# Designing a nanobody against the UPF0251 protein SANA_04950

A glutamate on a helix, directly after an exposed leucine, was the most distinctive residue of this site on SANA_04950, a UPF0251 protein from Bacillota. The pair offered a binder a negative charge and a hydrophobic surface side by side. All structures and effects described here came from computation, with no experimental measurement.

Target sequence: MPRPRKHRRIGQGPRFGAFGPDGHPDVENVILQLEEMESLRLMDLEHLDQQACAERMGISRTTFQRIYKIARQKVAESIIEGKRLLIEEACSCPQCQEKRNKSTRL

Starting nanobody (VHH): QVKLEESGGGLVQAGGSLRLSCAASGRTDEISSMGWFRQTPGKERELVAAIYFFLDITHYADSVKGRFTISRDNAKSTVYLQMNSLKPEDTAVYYCAARLLLSSDYYWGPGTQVTVSS

Co-folded model of the target and the binder:
């Protein structure tokens, strides 16, 4: 069977841990979980249908739909309300790493 | 309900190695990530290493980079922490943790003691 050219994994994850307005360090954060980011990649960059995305992630279609809906809402919130989109779980910068090192404090 | 059980802790001399294992059972198809935290008396738990199930991404605390390796059994929800070049400051209770999809909370194991003697 031929391999689809568009269906390849992004290797290591996001290159950057944060996306936000230039020169505005004080804005609120929106945290994008890794599964939420992956749902966007599979749907919007790899152009898989929802069933194929769910199968790739090893979850039910219903669970995938919930994750994808939340992911889109977070991106929209970041853009429309001027908030910083953080992908903390993949980010290795000192601030993100400190937050992850302290994630069990609450 | 997810149950996590650690094994592989113990006493080792500085410079030695240990391999920790964490076996997950229950709702394992809902786990998005697993990792290891450690805690010494009077201090807060700190993240040591994490592995994320949807991407081939691992994370390590700066204090353990190059010495510790986290890995996963592809067929099971079991993760390992290979700890090499151990130092006395690595002495702690090591806890396995898992995060479920659609949740920001962690499930925790009971912990395993690692003691590194001088």
């Amino acid at each position: 069977m031929p391999r689809p050219r568009k269906h390849r994994r992004i290797g290591q994850g996001p290159r950057f841990g944060a996306f936000g307005p230039d020169g505005h360090p004080d804005v609120e954060n929106v945290i994008l979980q890794l599964e939420e980011m992956e749902s966007l990649r599979l749907m919007d960059l790899e152009h898989l249908d929802q069933q194929a995305c769910a199968e790739r992630m090893g979850i039910s279609r219903t669970t995938f739909q919930r994750i994808y809906k939340i992911a889109r809402q977070k991106v929209a919130e970041s853009i429309i309300e001027g908030k910083r989109l953080l992908i903390e779980e993949a980010c290795s910068c000192p601030q993100c790493q400190e937050k992850r090192n302290k994630s069990t404090r609450l | 309900q997810v149950k996590l059980e650690e094994s592989g802790g113990g006493l080792v001399q500085a410079g030695g190695s240990l391999r920790l294992s964490c076996a997950a059972s229950g709702r394992t198809d809902e786990i998005s990530s697993m990792g290891w935290f450690r805690q010494t008396p009077g201090k807060e738990r700190e993240l040591v290493a994490a592995i994320y199930f949807f991407l081939d991404i691992t994370h390590y605390a700066d204090s353990v980079k190059g010495r510790f390796t986290i890995s996963r059994d592809n067929a099971k929800s079991t993760v390992y922490l290979q700890m090499n070049s151990l130092k006395p400051e690595d002495t702690a209770v090591y806890y396995c943790a898992a995060r479920l999809l659609l949740s920001s909370d962690y499930y925790w194991g009971p912990g395993t003691q690692v003691t590194v003697s001088s």

Residues are numbered sequentially along each chain, without an antibody numbering scheme; the target's pair is L34 and E35. Each step made two replacements in the working design, the best found up to then, and was judged against it. Neither replacement could therefore take sole credit or blame.

## CDR2, CDR3 and the helix carrying E35

Step 1, Y52G/F54N, replaced two aromatic residues in CDR2. Y52 had rested against target L34 and E89, and F54 against target E35, E38 and M57. The pair was predicted to be strongly deleterious and was dropped. No reliable binding geometry emerged, plausibly because glycine and asparagine could not cover the surface that the rings had buried.

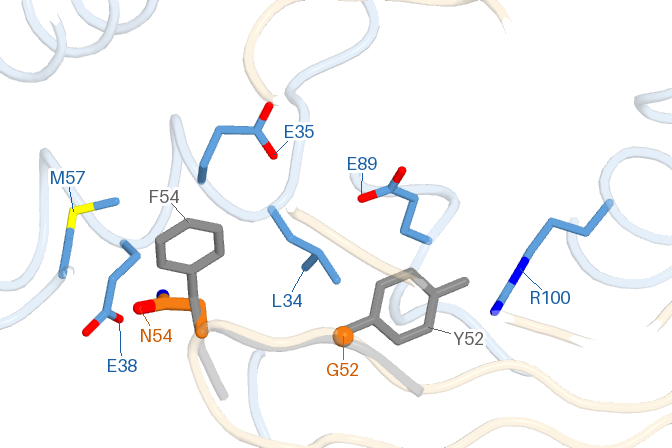
Y52G/F54N overlaid on the earlier pose near target L34, E35 and M57, with old side chains gray, new ones orange and target residues blue. These views use one predicted model apiece and draw its polar contacts as dashes; the text follows the consensus of the predictions, so the two can differ.

In step 2, S32Y/R99Y introduced tyrosines into CDR1 and CDR3. S32 had only grazed target E35, while R99 formed a salt bridge with it and lay against target Q33. This variant was a far poorer predicted binder and was set aside. It could not be placed with confidence, perhaps because E35 had lost its positively charged partner.

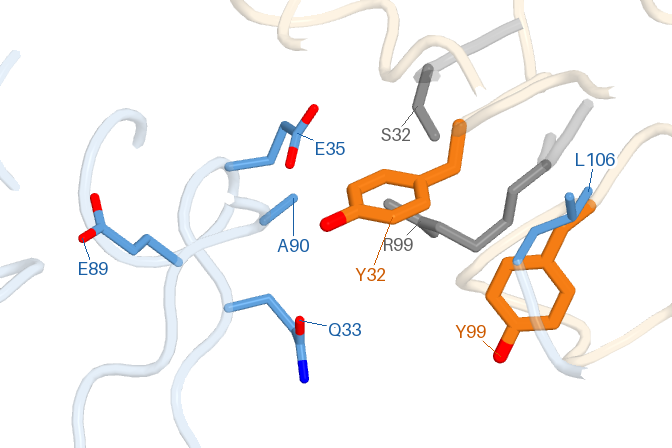
S32Y/R99Y beside target Q33 and E35.

Step 3 combined H59K/L101F. Framework-adjacent H59 of CDR2 had contacted target R100, and L101 of CDR3 had contacted target E35. The result was predicted to bind better and became the working design. In a shifted pose, F101 kept E35 and reached target I59 and I67, whereas K59 just brushed target E88. The larger ring probably suited the hydrophobic surface of the two isoleucines.

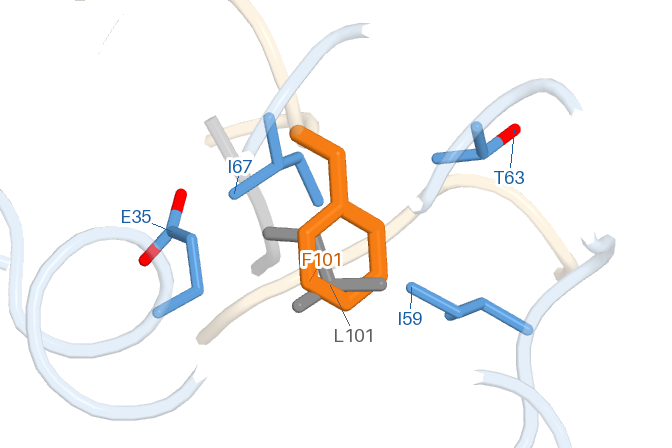
L101F with target E35, I59, T63 and I67.

Y52E/F101L, in step 4, undid that phenylalanine replacement and exchanged a tyrosine that now lay against target L34 and E88 and hydrogen-bonded to the latter. The variant was predicted to bind much worse, so both aromatics stayed. The pose moved, E52 retained only L34, and L101 missed target I59. Besides the lost packing, placing a carboxylate near target E88 and E89 may have caused repulsion.

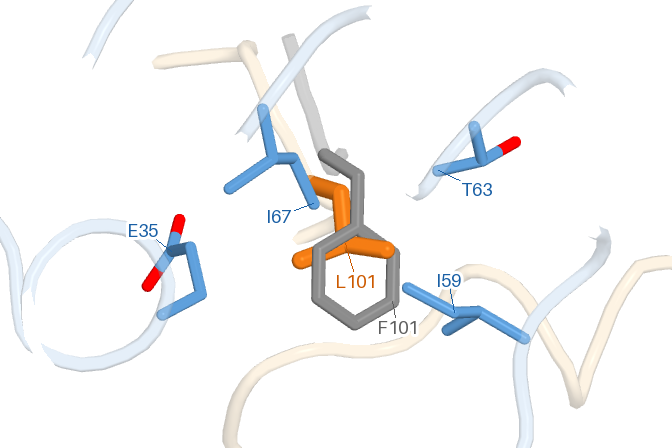
F101L with target E35, I59 and I67.

## The CDR2 tip and its neighbours

Step 5 tested M34V/F54Y. The binder's M34 had no lasting contact with the target, while F54 sat on target L34, E35 and M57. These replacements were predicted to be deleterious and were not kept. With the pose altered, Y54 preserved those contacts, added target E38 and hydrogen-bonded to the E35 backbone; V34 stayed out of contact. The contacts did not explain the loss, though position 34 usually points into a nanobody's core and may have affected loop support.

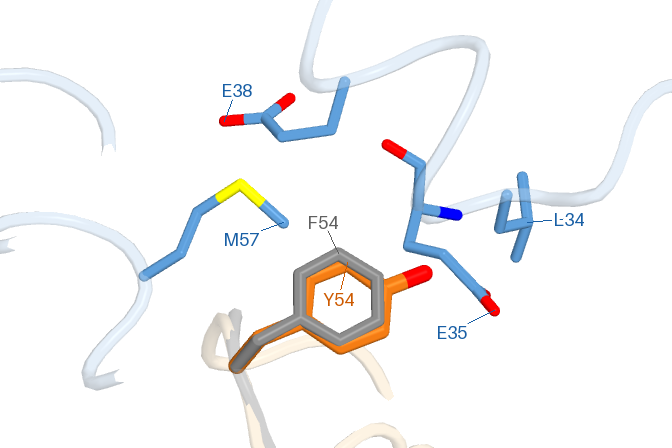
F54Y near target L34, E35, E38 and M57, with the old binder overlaid on the new pose.

Next came S33E/L55Y in step 6. S33 had made no persistent target contact, and L55 had leaned on target E38. A far poorer predicted binder resulted, and it was discarded. The model found no dependable pose. Tyrosine may have been too bulky at 55, or the added glutamate unwelcome near an acidic site.

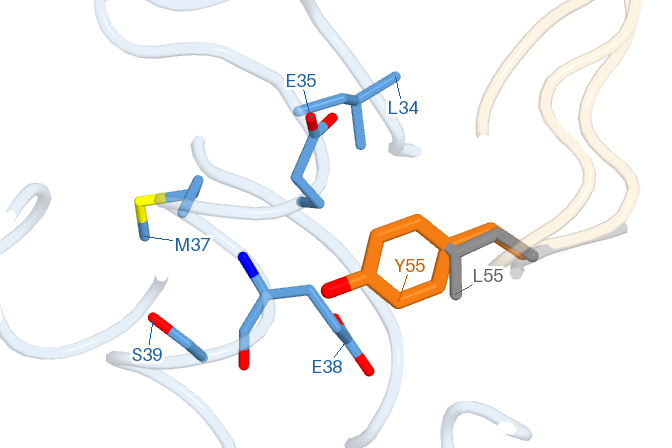
L55Y overlaid on the earlier pose near target L34, M37 and E38.

Step 7, K59H/R99L, replaced two basic residues. K59 had only skimmed target E88, while R99 still contacted target Q33 and paired with target E35. The change was predicted to be strongly deleterious and went no further. The binder's placement became uncertain. Since the starting design had docked with H59, losing the arginine seemed the likelier cause.

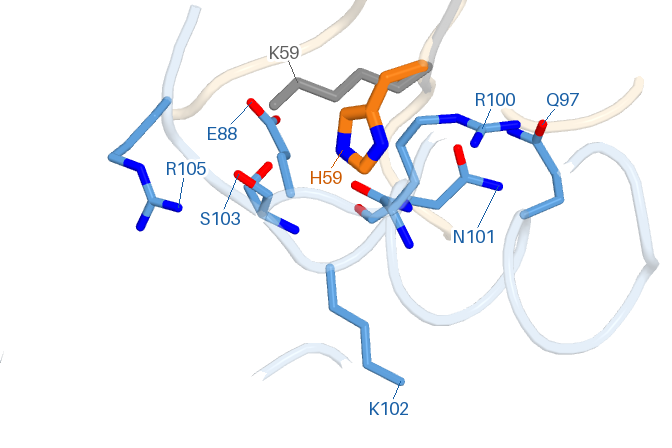
K59H overlaid on the earlier pose near target E88, R100 and R105.

For step 8, M34F/I57D changed the binder's M34, still away from the interface, and I57, which lightly touched target L34. This version was predicted to bind far worse and was rejected. It yielded no trustworthy complex. Aspartate would be a poor neighbour for a leucine, and phenylalanine may have crowded the binder's core.

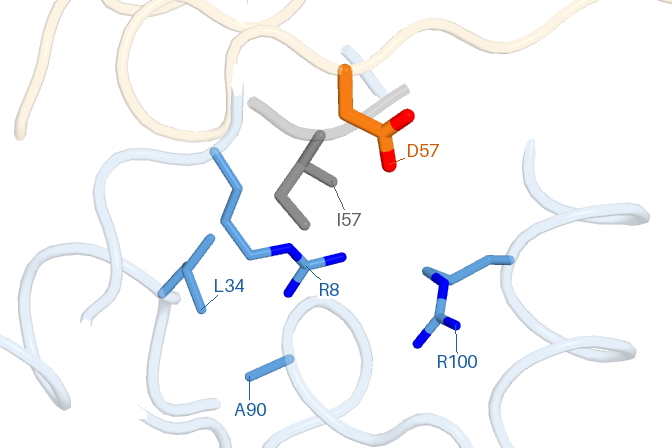
I57D near target R8, L34 and R100.

Step 9 made S32R/L55I, where S32 had hydrogen-bonded to target E35 and L55 had rested on target E38. The pair was predicted to be beneficial and was carried forward. As the pose shifted, R32 formed salt bridges with target E35 and E88 and a hydrogen bond to the backbone of target L106, while I55 met target G11. R99 gave up its E35 salt bridge and hydrogen-bonded to target Q33, and K59 paired with target E89. Better charge matching across the three glutamates was a likely reason for the gain.

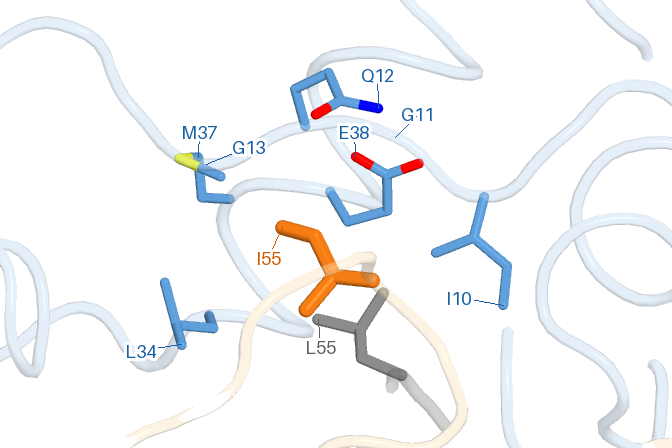
L55I near target G11, L34 and E38.

In step 10, F53P/I57F replaced F53, which had marginal contact with target I10, and I57, which lay on target L34. The variant was a better predicted binder and took over as the working design. F57 spanned target Q12, G13, L34 and E89, and neighbouring I55 gained target L34 and E38. P53 had no steady contact. The ring probably filled the space between the target's loop and helix, while proline may have helped shape CDR2.

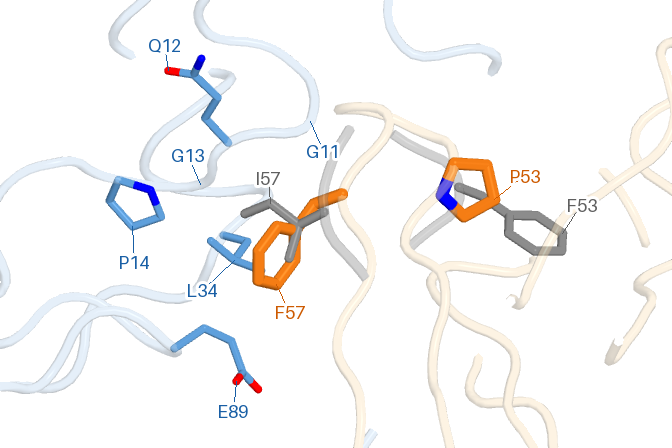
F53P/I57F with target Q12, G13, L34 and E89.

## Around target E88, E89 and L106

Step 11 was S33T/Y52K. S33 had just reached target L106; Y52 had lain against target L34 and L106 and hydrogen-bonded to target E89. The replacements were predicted to be strongly deleterious, leaving the working design unchanged. In the shifted complex T33 contacted L106, but K52 held only L34, and R99 lost its bond to target Q33 and approached the like-charged target R105. With glycine, glutamate and lysine all appearing in much poorer variants, position 52 seemed to need a ring more than a charge.

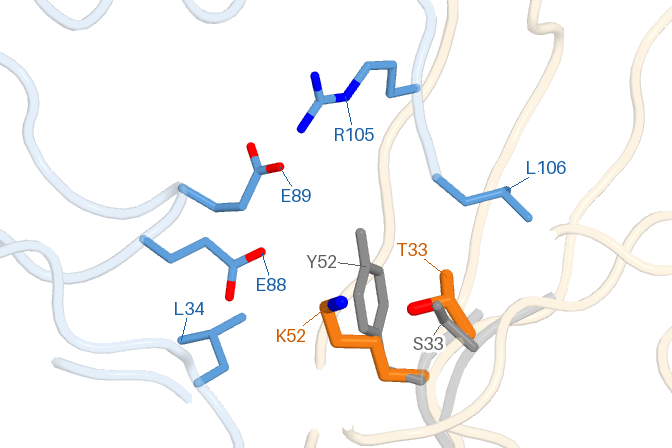
S33T/Y52K with target L34, E89, R105 and L106.

R32A/Y52W followed in step 12, exchanging that same tyrosine and the arginine that bridged target E35 and E88. This design was predicted to bind worse and was not adopted. The pose changed: A32 scarcely reached E35, while W52 contacted target L34 and hydrogen-bonded to E88. R99 resumed its salt bridge with E35 but lost its bonds to target Q33 and L106. Keeping an aromatic at 52 and restoring that bridge may have limited the damage.

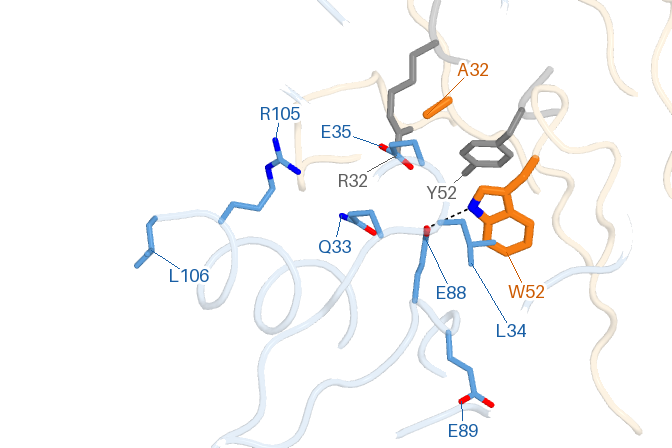
R32A/Y52W with target L34, E35 and E88.

Step 13 changed both arginines with R32I/R99Y. R32 had paired with target E35 and E88, and R99 had hydrogen-bonded to target Q33 and the backbone of target L106. The outcome was a far poorer predicted binder, which was abandoned. In a new pose I32 touched E35 and Y99 lay against target R105 and L106, but those polar bonds were gone. New backbone hydrogen bonds elsewhere apparently could not compensate for leaving E35 without either arginine.

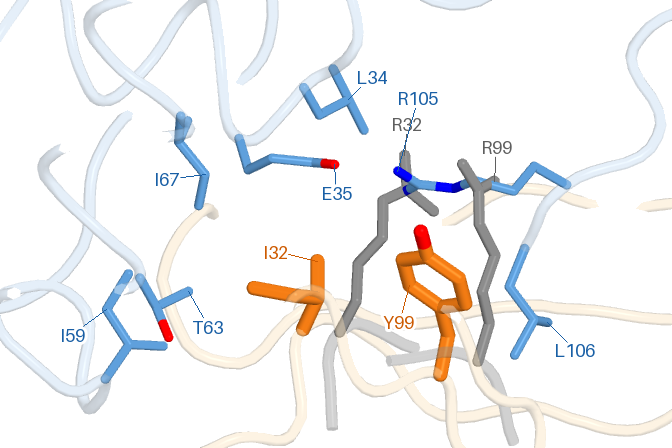
R32I/R99Y near target E35, R105 and L106.

In step 14, G35D/Y106V altered two binder residues near target L106. G35 had grazed it, while the binder's Y106 packed against it and hydrogen-bonded to its backbone. The pair was predicted to be deleterious and was left behind. The pose moved, neither new residue held a stable contact, and the binder's F37 and Y52 also lost L106. The replacements probably disrupted the pocket around the end of the target chain.

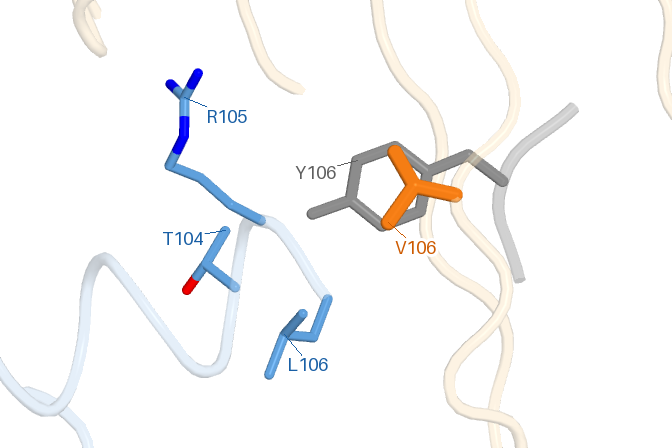
Y106V beside target T104, R105 and L106.

## The helical face from L34 to I67

Step 15 introduced F101I/L102P into CDR3. F101 had covered target E35, I59, T63 and I67, and L102 had rested on target R66. The variant was predicted to bind much worse and was not retained. No credible docked structure was obtained. Isoleucine, like leucine earlier, probably lacked the ring's reach, and proline may have distorted the loop.

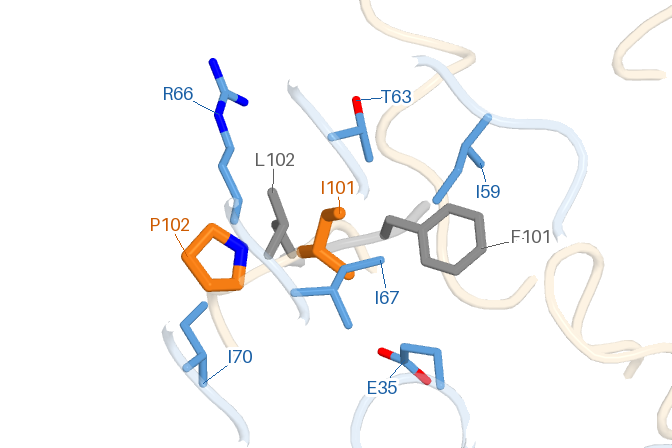
F101I/L102P near target I59, T63, R66 and I67.

Step 16, I55W/A98L, enlarged I55, which sat on target L34 and E38, and A98, which barely met target L106. These changes were predicted to be strongly deleterious, and the working design stood. W55 contacted target L34 and E35, both of which F54 lost, while F101 lost target T63. L98 still only brushed L106, and the binder's E30 gained contacts with target I59 and S60. Tryptophan seemed to displace its neighbour, consistent with the earlier tyrosine also being too large at 55.

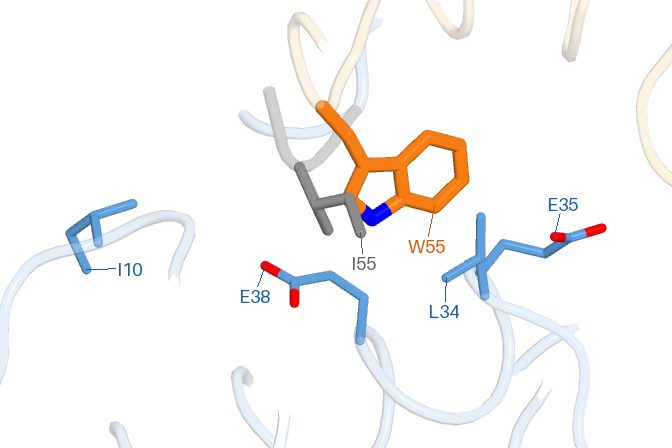
I55W with target I10, L34, E35 and E38.

## The whole interface

The best design was the one from step 10, carrying S32R/F53P/L55I/I57F/H59K/L101F. It was a far better predicted binder than the starting nanobody, although its interface was modelled with only moderate confidence.

Final sequence: QVKLEESGGGLVQAGGSLRLSCAASGRTDEIRSMGWFRQTPGKERELVAAIYPFIDFTKYADSVKGRFTISRDNAKSTVYLQMNSLKPEDTAVYYCAARLFLSSDYYWGPGTQVTVSS

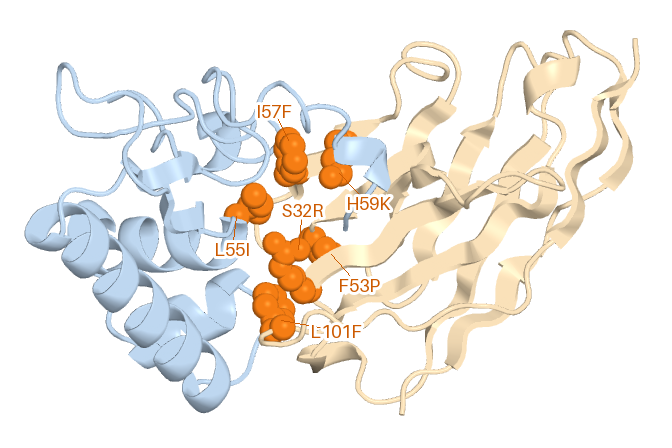
The final complex, with the target pale blue, the binder pale orange and side chains that differ from the start as orange spheres.

The predictions favored hydrophobic cover for target L34, supplied by the binder's Y52, F54, I55 and F57. Aromatic rings suited 52, 54 and 57, and a compact aliphatic side chain suited 55. In CDR3, phenylalanine at 101 best matched target I59, T63 and I67, with L102 against target R66.

They also favored positive partners for the target's glutamates: R32 for E35 and E88, and K59 for E89. The binder's R99 supplied hydrogen bonds to target Q33 and L106, and its Y106 and framework F37 helped enclose that terminal leucine.

On this evidence, all from paired replacements, the changes to avoid were losing either arginine, removing the rings at 52, 54, 101 or 106, placing a large aromatic at 55, and adding acidic side chains to CDR1 or CDR2 near this already acidic site.